Questions and answers on a two-helix binder for a DUF1878 domain-containing protein

The target is a DUF1878 domain-containing protein from Priestia, possibly one domain of it: MDEQLLKRLDLIEYRQELLFRNDNFSRFIFQNNITRQQEEEIKELLESLAERLENNVLISKNSYETKFYEICPQSKYLYHDAENIIKSLCEDGQYIEVFIALYGGDSLKHKDYIDKLIKNNAVI
The binder is a minibinder of 66 residues, and this is the starting design: SRILRRVRRARRDALQAYENWKRAKDNLGRATTPEELEEANQELVQEEIKFFRAKSRYKAWKEAAQ

Structure prediction before any mutation:
Amino acid sequence: MDEQLLKRLDLIEYRQELLFRNDNFSRFIFQNNITRQQEEEIKELLESLAERLENNVLISKNSYETKFYEICPQSKYLYHDAENIIKSLCEDGQYIEVFIALYGGDSLKHKDYIDKLIKNNAVI
Amino acid sequence: SRILRRVRRARRDALQAYENWKRAKDNLGRATTPEELEEANQELVQEEIKFFRAKSRYKAWKEAAQ
């Protein structure tokens, strides 16, 4: 079987899986033509940042964005893609503390959004 | 039980973190100089992170108790 045909079929199947999942993160992946391998690498990057934050090791926006655009070079001309992919996960309740640690210092830009996240999570 | 005590402690910690966040928000609203604004904003970011860490620990202990 032609290897290019198999790669094409895997991509089509992956994009169908994304449409079926239909969460905010999957829609972002689909809309930005992010591959299965790139999704895996992005998830590993975010998980490593969450682990560093849990261990009180500093994480930086510039370091994160550099690594993100190494994974997803197609996103280089859209400076907000690194930020927006985390926000798509935050909408599903994931990696919120990572987002705040990386982007919360720009308080005026994200203040209303972070306030909403906290208030929506205040029920205990 | 030991697990139930941890659930209760984690819940208390999350409630305290929410109150601390409210205090940090109030402090930011009272800031009048650039120095006060920067200090209050840095404190607010730390309290936001602490809240989600506390909430995550509470959720984890609740699930463990089921």

Q: What does the site on the target look like?

A: It is a largely greasy surface with charges around it. Target residues Ile96, Ile100, Ile114, Leu117 and Ile118 offer helical hydrophobic surface. Glu54, Glu97 and Asp115 supply negative charge, and Lys111 and Lys119 supply positive charge. A loop at Gly104, Gly105, Ser107 and Leu108 borders one side, and the chain end at Ala122, Val123 and Ile124 borders another.

Q: How does the starting binder meet it, and how far can the answers below be trusted?

A: Helix 1 of the binder brings Arg11, Leu15, Tyr18, Trp21, Lys25 and Leu28; helix 2 brings Asn41, Val45, Glu48, Ile49, Phe51, Phe52, Arg53, Lys55 and Tyr58. Every structure and every binding effect here comes from computation, and none has been measured. Each mutant is compared with the incumbent, the best design so far.

Q: Tyr18, on helix 1 of the binder, lies against the target's Ile118 and Ala122. What is the predicted binding consequence of the Y18R mutant?

A: None. The incumbent stays. Arg18 rests against the target's Ile124 instead, and binder Arg53 gains a salt bridge with target Glu97, while Trp21 loses its contacts with Asp115 and Lys119. The likely reading is that these gains and losses roughly cancel.

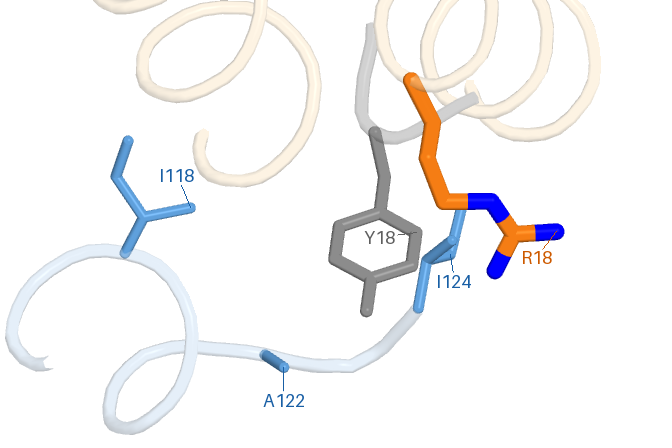
Close-up of Y18R, with the old side chain in gray, the new one in orange and the target's Ile118, Ala122 and Ile124 in blue. Throughout, dashed lines are the polar contacts of just the one model drawn; the text follows the consensus of the predictions, so the two can differ.

Q: On helix 2, Phe52 covers the target's Ile96, Ile100, Leu117, Ile118 and Asn121, and its neighbor Arg53 hydrogen-bonds to the backbone of target Leu53 and Glu54 and to target Asn56. Would you kindly say whether the F52W/R53D mutant looks like a gain or a loss for binding?

A: Seemingly a loss, and a large one by prediction, so neither replacement is kept. The model gives no reliable placement for the mutant, so there are no new contacts to read. Aspartate reverses arginine's charge beside an acidic part of the target, which may hurt, but the larger tryptophan arrives at the same time and the two effects can't be separated.

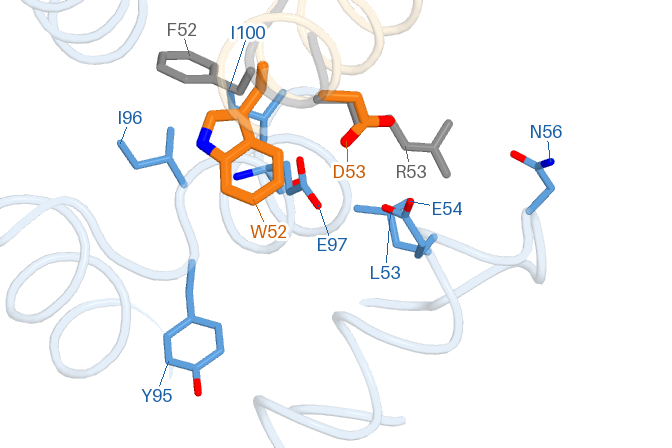
Close-up of F52W/R53D laid onto the earlier design's pose, with target residues including Leu53, Glu54, Asn56, Ile96 and Ile100.

Q: Lys25, on helix 1, forms a salt bridge with the target's Asp115 but also sits near the similarly charged Lys111. Imagine a version of the binder that differs from the incumbent only by K25L. How would its predicted affinity compare?

A: Much lower than the incumbent's, which remains in place. No dependable interface is predicted for Leu25. A plausible reason is that leucine, being uncharged and nonpolar, cannot replace the salt bridge to Asp115, even though it also removes the repulsion from Lys111.

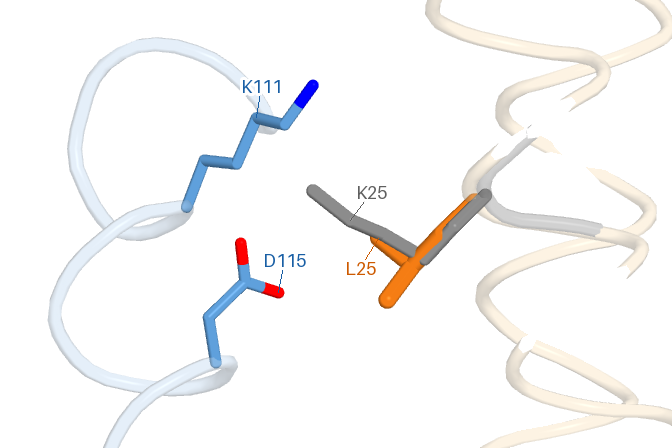
Close-up of K25L laid onto the earlier design's pose, with the target's Lys111 and Asp115.

Q: Ser56, on helix 2, has no steady contact with the target. Is the target predicted to be bound less tightly after S56N?

A: No, more tightly. This mutant becomes the incumbent. Asn56 of the binder hydrogen-bonds to the target's Glu97, although Trp21 lets go of Lys119 and Val45 lets go of Gly104. The larger polar side chain probably pays its way by giving the acidic Glu97 a partner.

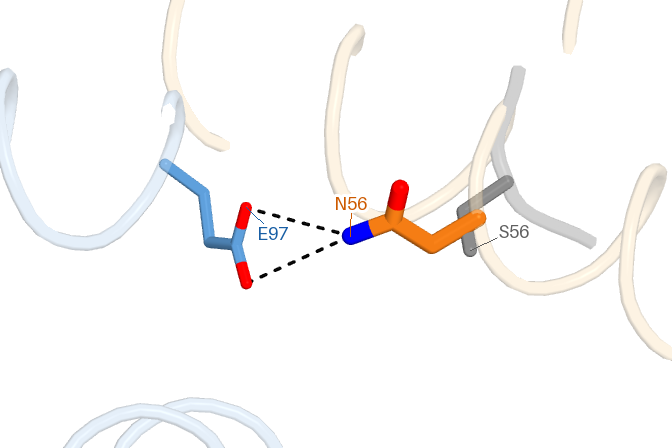
Close-up of S56N, with the target's Glu97.

Q: Val45, on helix 2, makes only light contact with the target's Ile100 and Gly104, while Phe51, further along, rests against Ile118 and Asn121. What does the V45A/F51L mutant do to predicted binding?

A: Decline, and a steep one; the incumbent is unchanged. The mutant has no trustworthy predicted pose. Both replacements trim hydrophobic bulk, which may leave the greasy surface less well covered, but the pair does not show which one matters more.

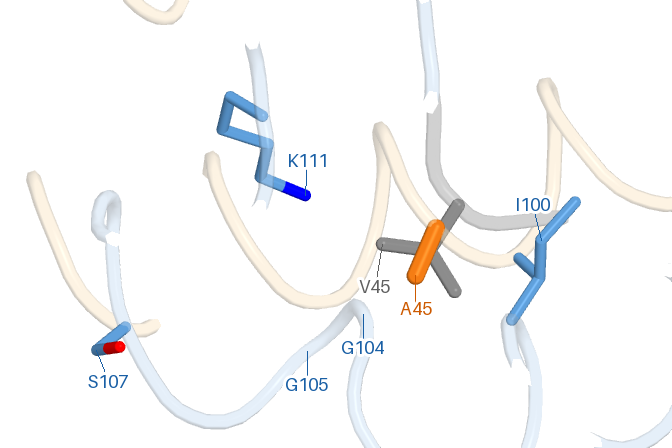
Close-up of V45A, with target residues including Ile100, Gly104 and Gly105.

Q: Asn41, near the start of helix 2, lightly touches the target's Gly105 and Ser107. Would you say the N41T mutant is a gain or a loss for binding?

A: Seemingly a loss, of plain size in the predictions, so Asn41 stays. Thr41 rests against the target's Leu108 instead. That looks like a reasonable contact, and the contacts alone do not explain the decline.

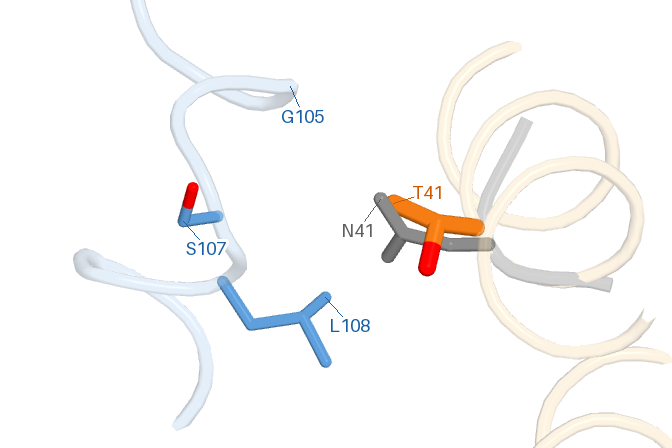
Close-up of N41T, with the target's Gly105, Ser107 and Leu108.

Q: Lys59, late in helix 2, has no steady contact with the target. If K59R were the only difference from the incumbent, how would the predicted affinity compare?

A: Comparable, roughly unchanged, and the replacement is not carried forward. Arg59 only grazes the target's Gly93. Since the positive charge is kept and little new contact forms, a flat result is unsurprising.

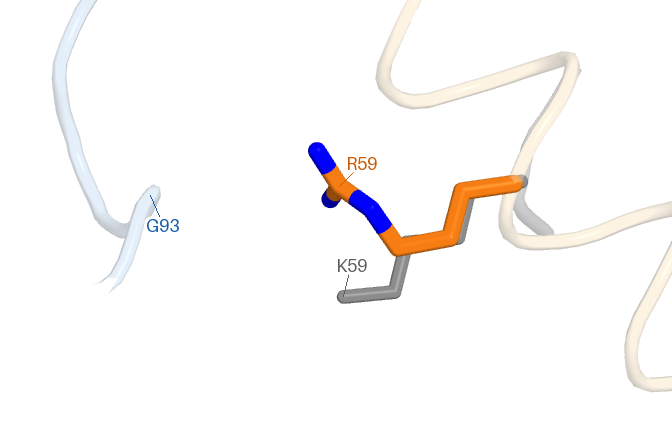
Close-up of K59R, with the target's Gly93.

Q: Arg53 now hydrogen-bonds to the backbone of target Glu54 and to target Asn56, lies against Glu54 and Glu97, and forms a salt bridge with Glu54. Tyr58, a little further along helix 2, rests against target Ile124. Is weaker binding predicted after R53Y/Y58L?

A: Yes, much weaker, and the incumbent holds. Tyr53 keeps the hydrogen bond to the backbone of Glu54 and the contact with Glu97, and Leu58 still reaches Ile124. Missing are the salt bridge to Glu54, the bond to target Asn56, and the hydrogen bond from the binder's own Asn56 to Glu97. Loss of arginine's positive charge is a likely contributor, though the paired design leaves the share of Y58L unknown.

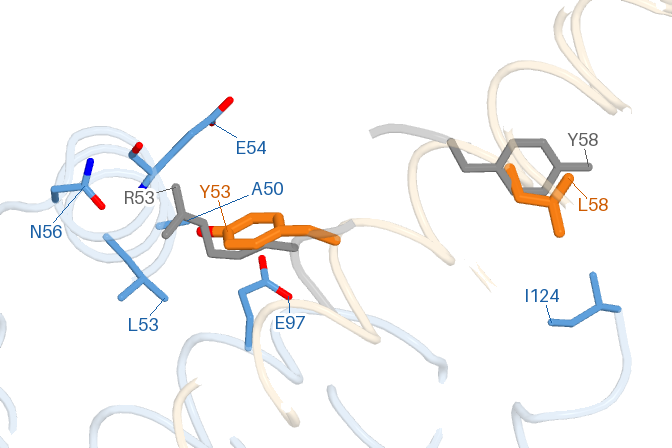
Close-up of R53Y/Y58L, with target residues including Glu54, Asn56, Glu97 and Ile124.

Q: Position 41 comes up again, with Asn41 still just brushing the target's Gly105 and Ser107. What is the predicted consequence of the N41F mutant?

A: Improvement. N41F joins S56N in the new incumbent. Phe41 lies against Gly105, Ser107 and Leu108, and Trp21 regains its contact with Lys119. The large aromatic ring probably covers this loop more fully than asparagine does.

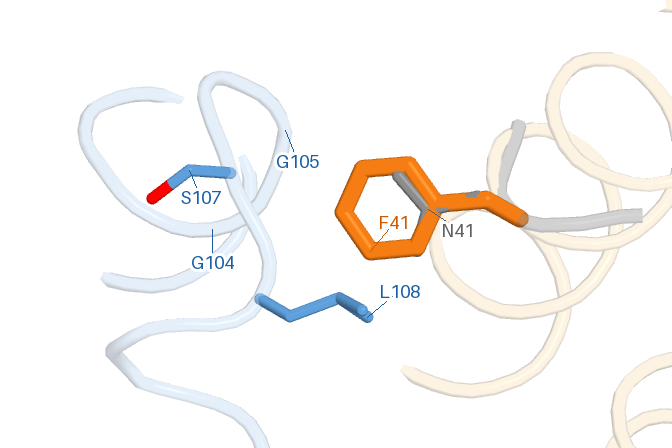
Close-up of N41F, with the target's Gly104, Gly105, Ser107 and Leu108.

Q: Lys25 still has its salt bridge with the target's Asp115, and now has both Lys111 and Lys119 nearby as like charges. Does the K25H mutant look like a gain or a loss?

A: Seemingly a loss, predicted to be large, so Lys25 remains. No reliable interface emerges for His25. Histidine is often uncharged at neutral pH, so a weaker attraction to Asp115 is one possible cause, but without a pose this cannot be checked.

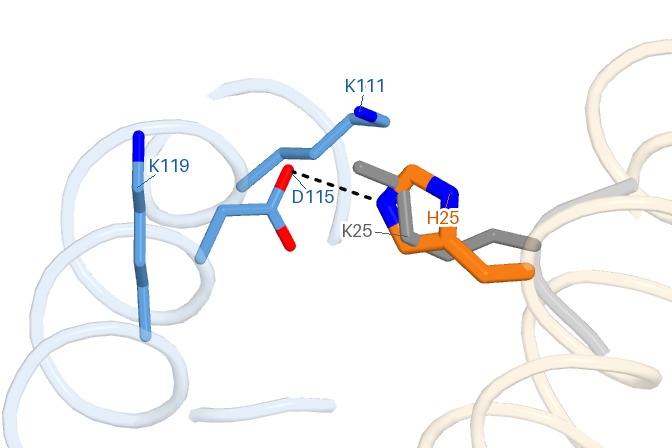
Close-up of K25H, with the target's Lys111, Asp115 and Lys119.

Q: Trp21, in the middle of helix 1, spreads over the target's Asp115, Ile118 and Lys119. Picture the incumbent with W21R as its only change. How would its predicted affinity compare?

A: Far lower, and the incumbent keeps its tryptophan. The mutant has no pose that can be relied on. Arginine lacks the broad aromatic surface of tryptophan and adds positive charge near Lys119, either of which could plausibly hurt.

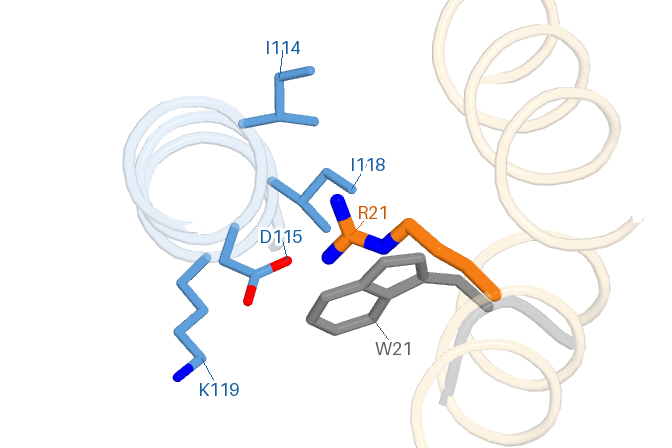
Close-up of W21R laid onto the earlier design's pose, with the target's Ile114, Asp115, Ile118 and Lys119.

Q: Val45, facing the loop from helix 2, rests against the target's Gly105. Does the model expect looser binding after V45I?

A: Yes, looser, by a plain margin, and valine is retained. Ile45 sits against Gly104, while on helix 1 Trp21 loses Asp115 and Lys119 and Lys25 loses its packing against Asp115. The slightly larger side chain may fit less comfortably here, at the expense of those neighbors.

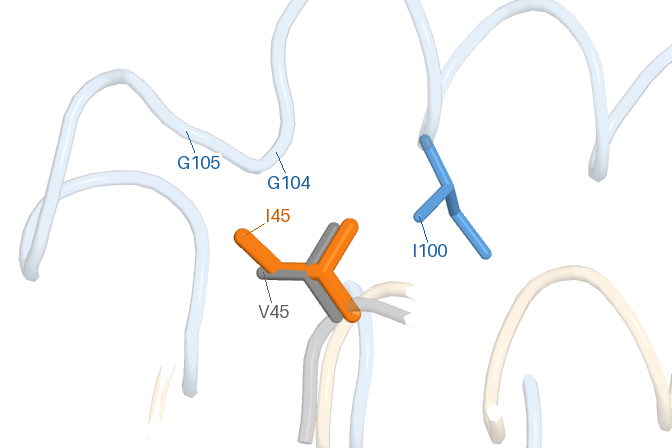
Close-up of V45I, with the target's Ile100, Gly104 and Gly105.

Q: K25L returns, this time in an incumbent that carries Asn56 and Phe41. Lys25 still pairs with the target's Asp115, near Lys111 and Lys119. What verdict describes the predicted effect?

A: Decline, again a large one, and the incumbent stands. As before, Leu25 yields no dependable pose. The repeat fits the earlier inference that a nonpolar side chain cannot stand in for the charge pairing with Asp115.

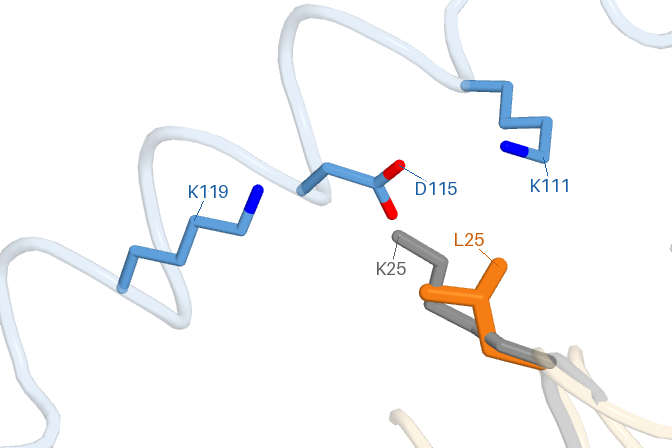
Close-up of K25L laid onto the earlier design's pose, with the target's Lys111, Asp115 and Lys119.

Q: Phe41 covers the target's Gly105, Ser107 and Leu108. Glu48, midway along helix 2, lies against Ile100, Ile114 and Ile118, with the like-charged Asp115 close by. Is the F41N/E48Q mutant a gain or a loss, would you say?

A: Seemingly a loss, and a large one in the predictions; both original residues stay. Asn41 falls back to a light touch on Gly105 and Ser107. Gln48 keeps its isoleucine contacts and removes the like charge near Asp115, yet Trp21 and Lys25 both lose packing against that residue. Giving up the aromatic bulk at position 41 probably costs something, but the part played by E48Q is not isolated.

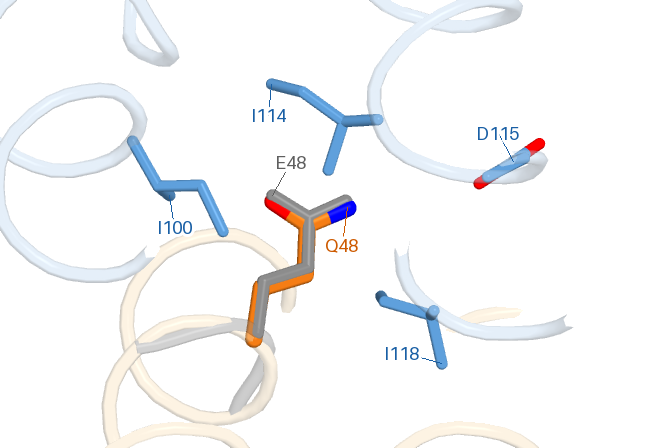
Close-up of E48Q, with the target's Ile100, Ile114, Asp115 and Ile118.

Q: The binder's Asn56 holds its hydrogen bond to the target's Glu97. Take the incumbent and make N56H the sole change. How does the predicted affinity compare?

A: Much lower, so asparagine stays. His56 makes no steady contact with the target, and Phe52 and Arg53 also lose their packing against Glu97, while Ile49 gains a contact with target Leu53. Loss of the polar link to Glu97 is the likely reason.

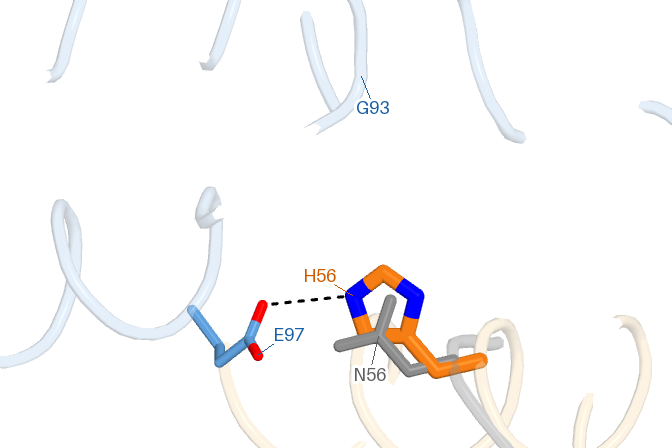
Close-up of N56H, with the target's Gly93 and Glu97.

Q: Phe51 rests against the target's Ile118 and Asn121. Arg53 bonds to the backbone of target Glu54, forms a salt bridge with it, and lies against Glu97 as well. Is the target predicted to be held less tightly after F51L/R53T?

A: Yes, far less tightly, and the incumbent is kept. Leu51 only skims Ala122, and Thr53 keeps just its packing against Glu54. On helix 1, Arg11 loses Ile124 and Tyr18 loses Ile118 and Ala122. The smaller, uncharged threonine cannot form the salt bridge, and leucine is less bulky than phenylalanine, so both may contribute.

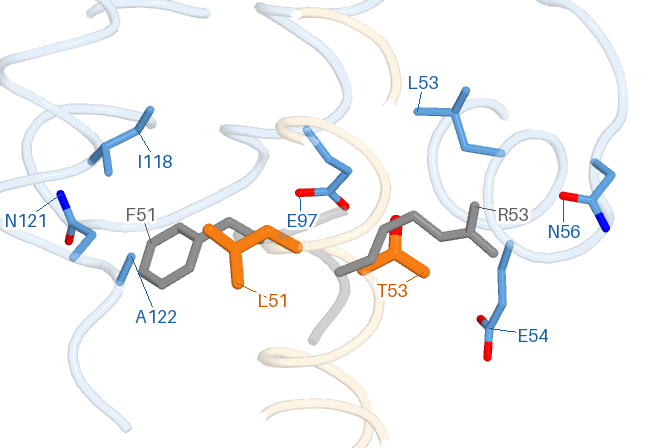
Close-up of F51L/R53T, with target residues including Glu54, Glu97, Ile118, Asn121 and Ala122.

Q: Leu15, on helix 1, lies against the target's Ile124. Lys25, further along, has its salt bridge to Asp115 with Lys111 and Lys119 nearby. What is the predicted consequence of the L15R/K25H mutant?

A: Improvement. Both replacements enter the incumbent. Arg15 still rests against Ile124 and adds a hydrogen bond to its backbone, while His25 hydrogen-bonds to both Lys111 and Asp115; Trp21 loses Lys119. The added polar bonds may account for the gain. K25H alone is predicted to be harmful, so its value seems to depend on its surroundings, and L15R has not been tried by itself.

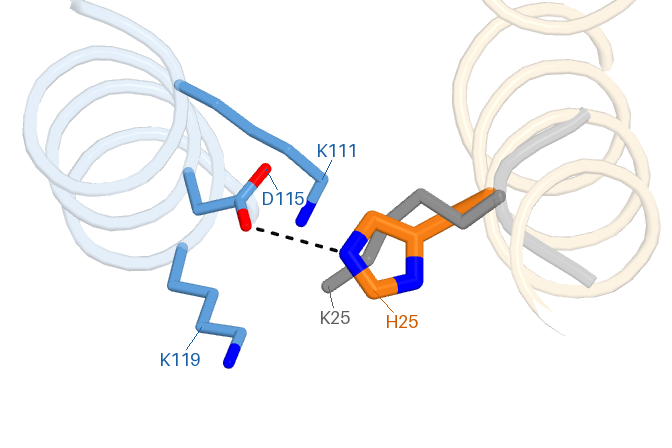
Close-up of K25H, with the target's Lys111, Asp115 and Lys119.

Q: Arg11, early in helix 1, rests against the target's Ile124, and Glu48 lies over Ile100, Ile114 and Ile118 near Asp115. Would the R11M/E48Q mutant be a gain or a loss?

A: Seemingly a loss, predicted to be large, and the incumbent stays. The binder shifts on the target. Met11 merely grazes Val123, and Gln48 bonds to the backbone of Glu97 while lying against Glu97 and Ile100. Trp21 moves onto Ile96 and Ile100, but Arg15 loses its packing on Ile124, His25 its bond to Lys111, and Leu28 its contact with Lys111. With the whole pose altered, the decline cannot be pinned on either replacement.

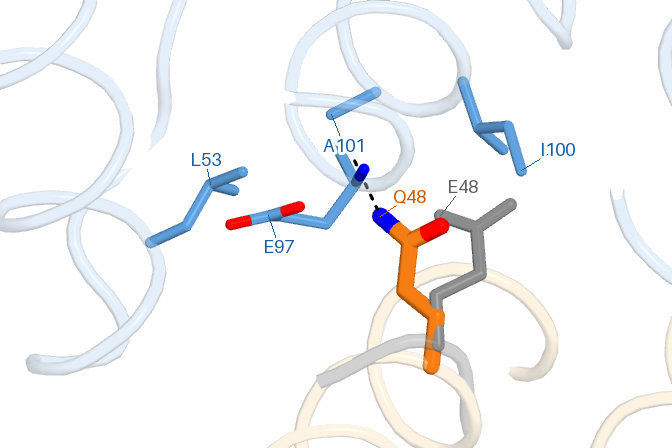
Close-up of E48Q, with the old binder laid onto the new pose and the target's Leu53, Glu97, Ile100 and Ala101.

Q: Which design finishes as the best?

A: It is the starting binder with L15R/K25H/N41F/S56N, predicted to bind far better than the original, and its sequence is: SRILRRVRRARRDARQAYENWKRAHDNLGRATTPEELEEAFQELVQEEIKFFRAKNRYKAWKEAAQ

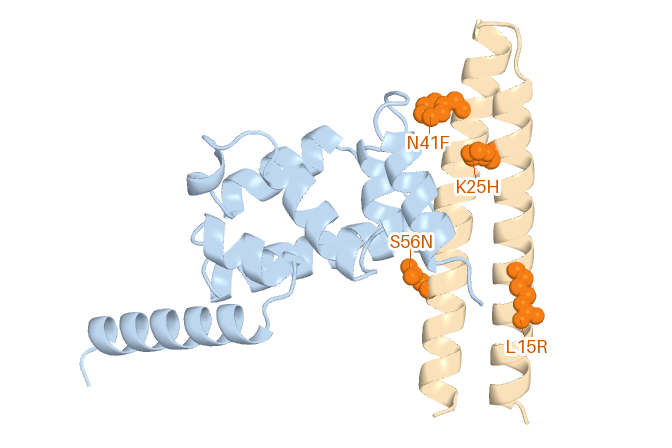
The whole final complex, with the target in pale blue, the binder in pale orange and the side chains that differ from the start as orange spheres.

Q: What does this target want from a binder?

A: The predictions favor aromatic bulk over the hydrophobic surface. Trp21 is the clearest case, since W21R alone is costly. Phe51 and Phe52 also cover this region, but their replacements were tried only in pairs, so their individual weight is uncertain. At position 41, by the glycine-containing loop, phenylalanine is favored over asparagine and threonine. Position 45 favors valine: isoleucine is worse, and alanine fared badly only alongside another change.

Around the target's acidic residues, the predictions favor polar or positive partners. Asn56 suits Glu97 better than serine or histidine does. Arg53 seems valuable beside Glu54, as every mutant lacking it declines sharply, though always with a second replacement. Position 25 needs a side chain that can engage Asp115: leucine fails twice, lysine serves well, and histidine is favored only together with Arg15, which itself reaches the backbone of Ile124.

Some positions look tolerant. Y18R and K59R change little. Glu48 is best left alone for now, because both mutants containing E48Q decline, even though neither isolates it. Overall, the things to avoid are a nonpolar residue facing Asp115, lost aromatic cover at Trp21, and a broken link to Glu97. All of this is computed guidance, and whether any of these designs binds remains unknown.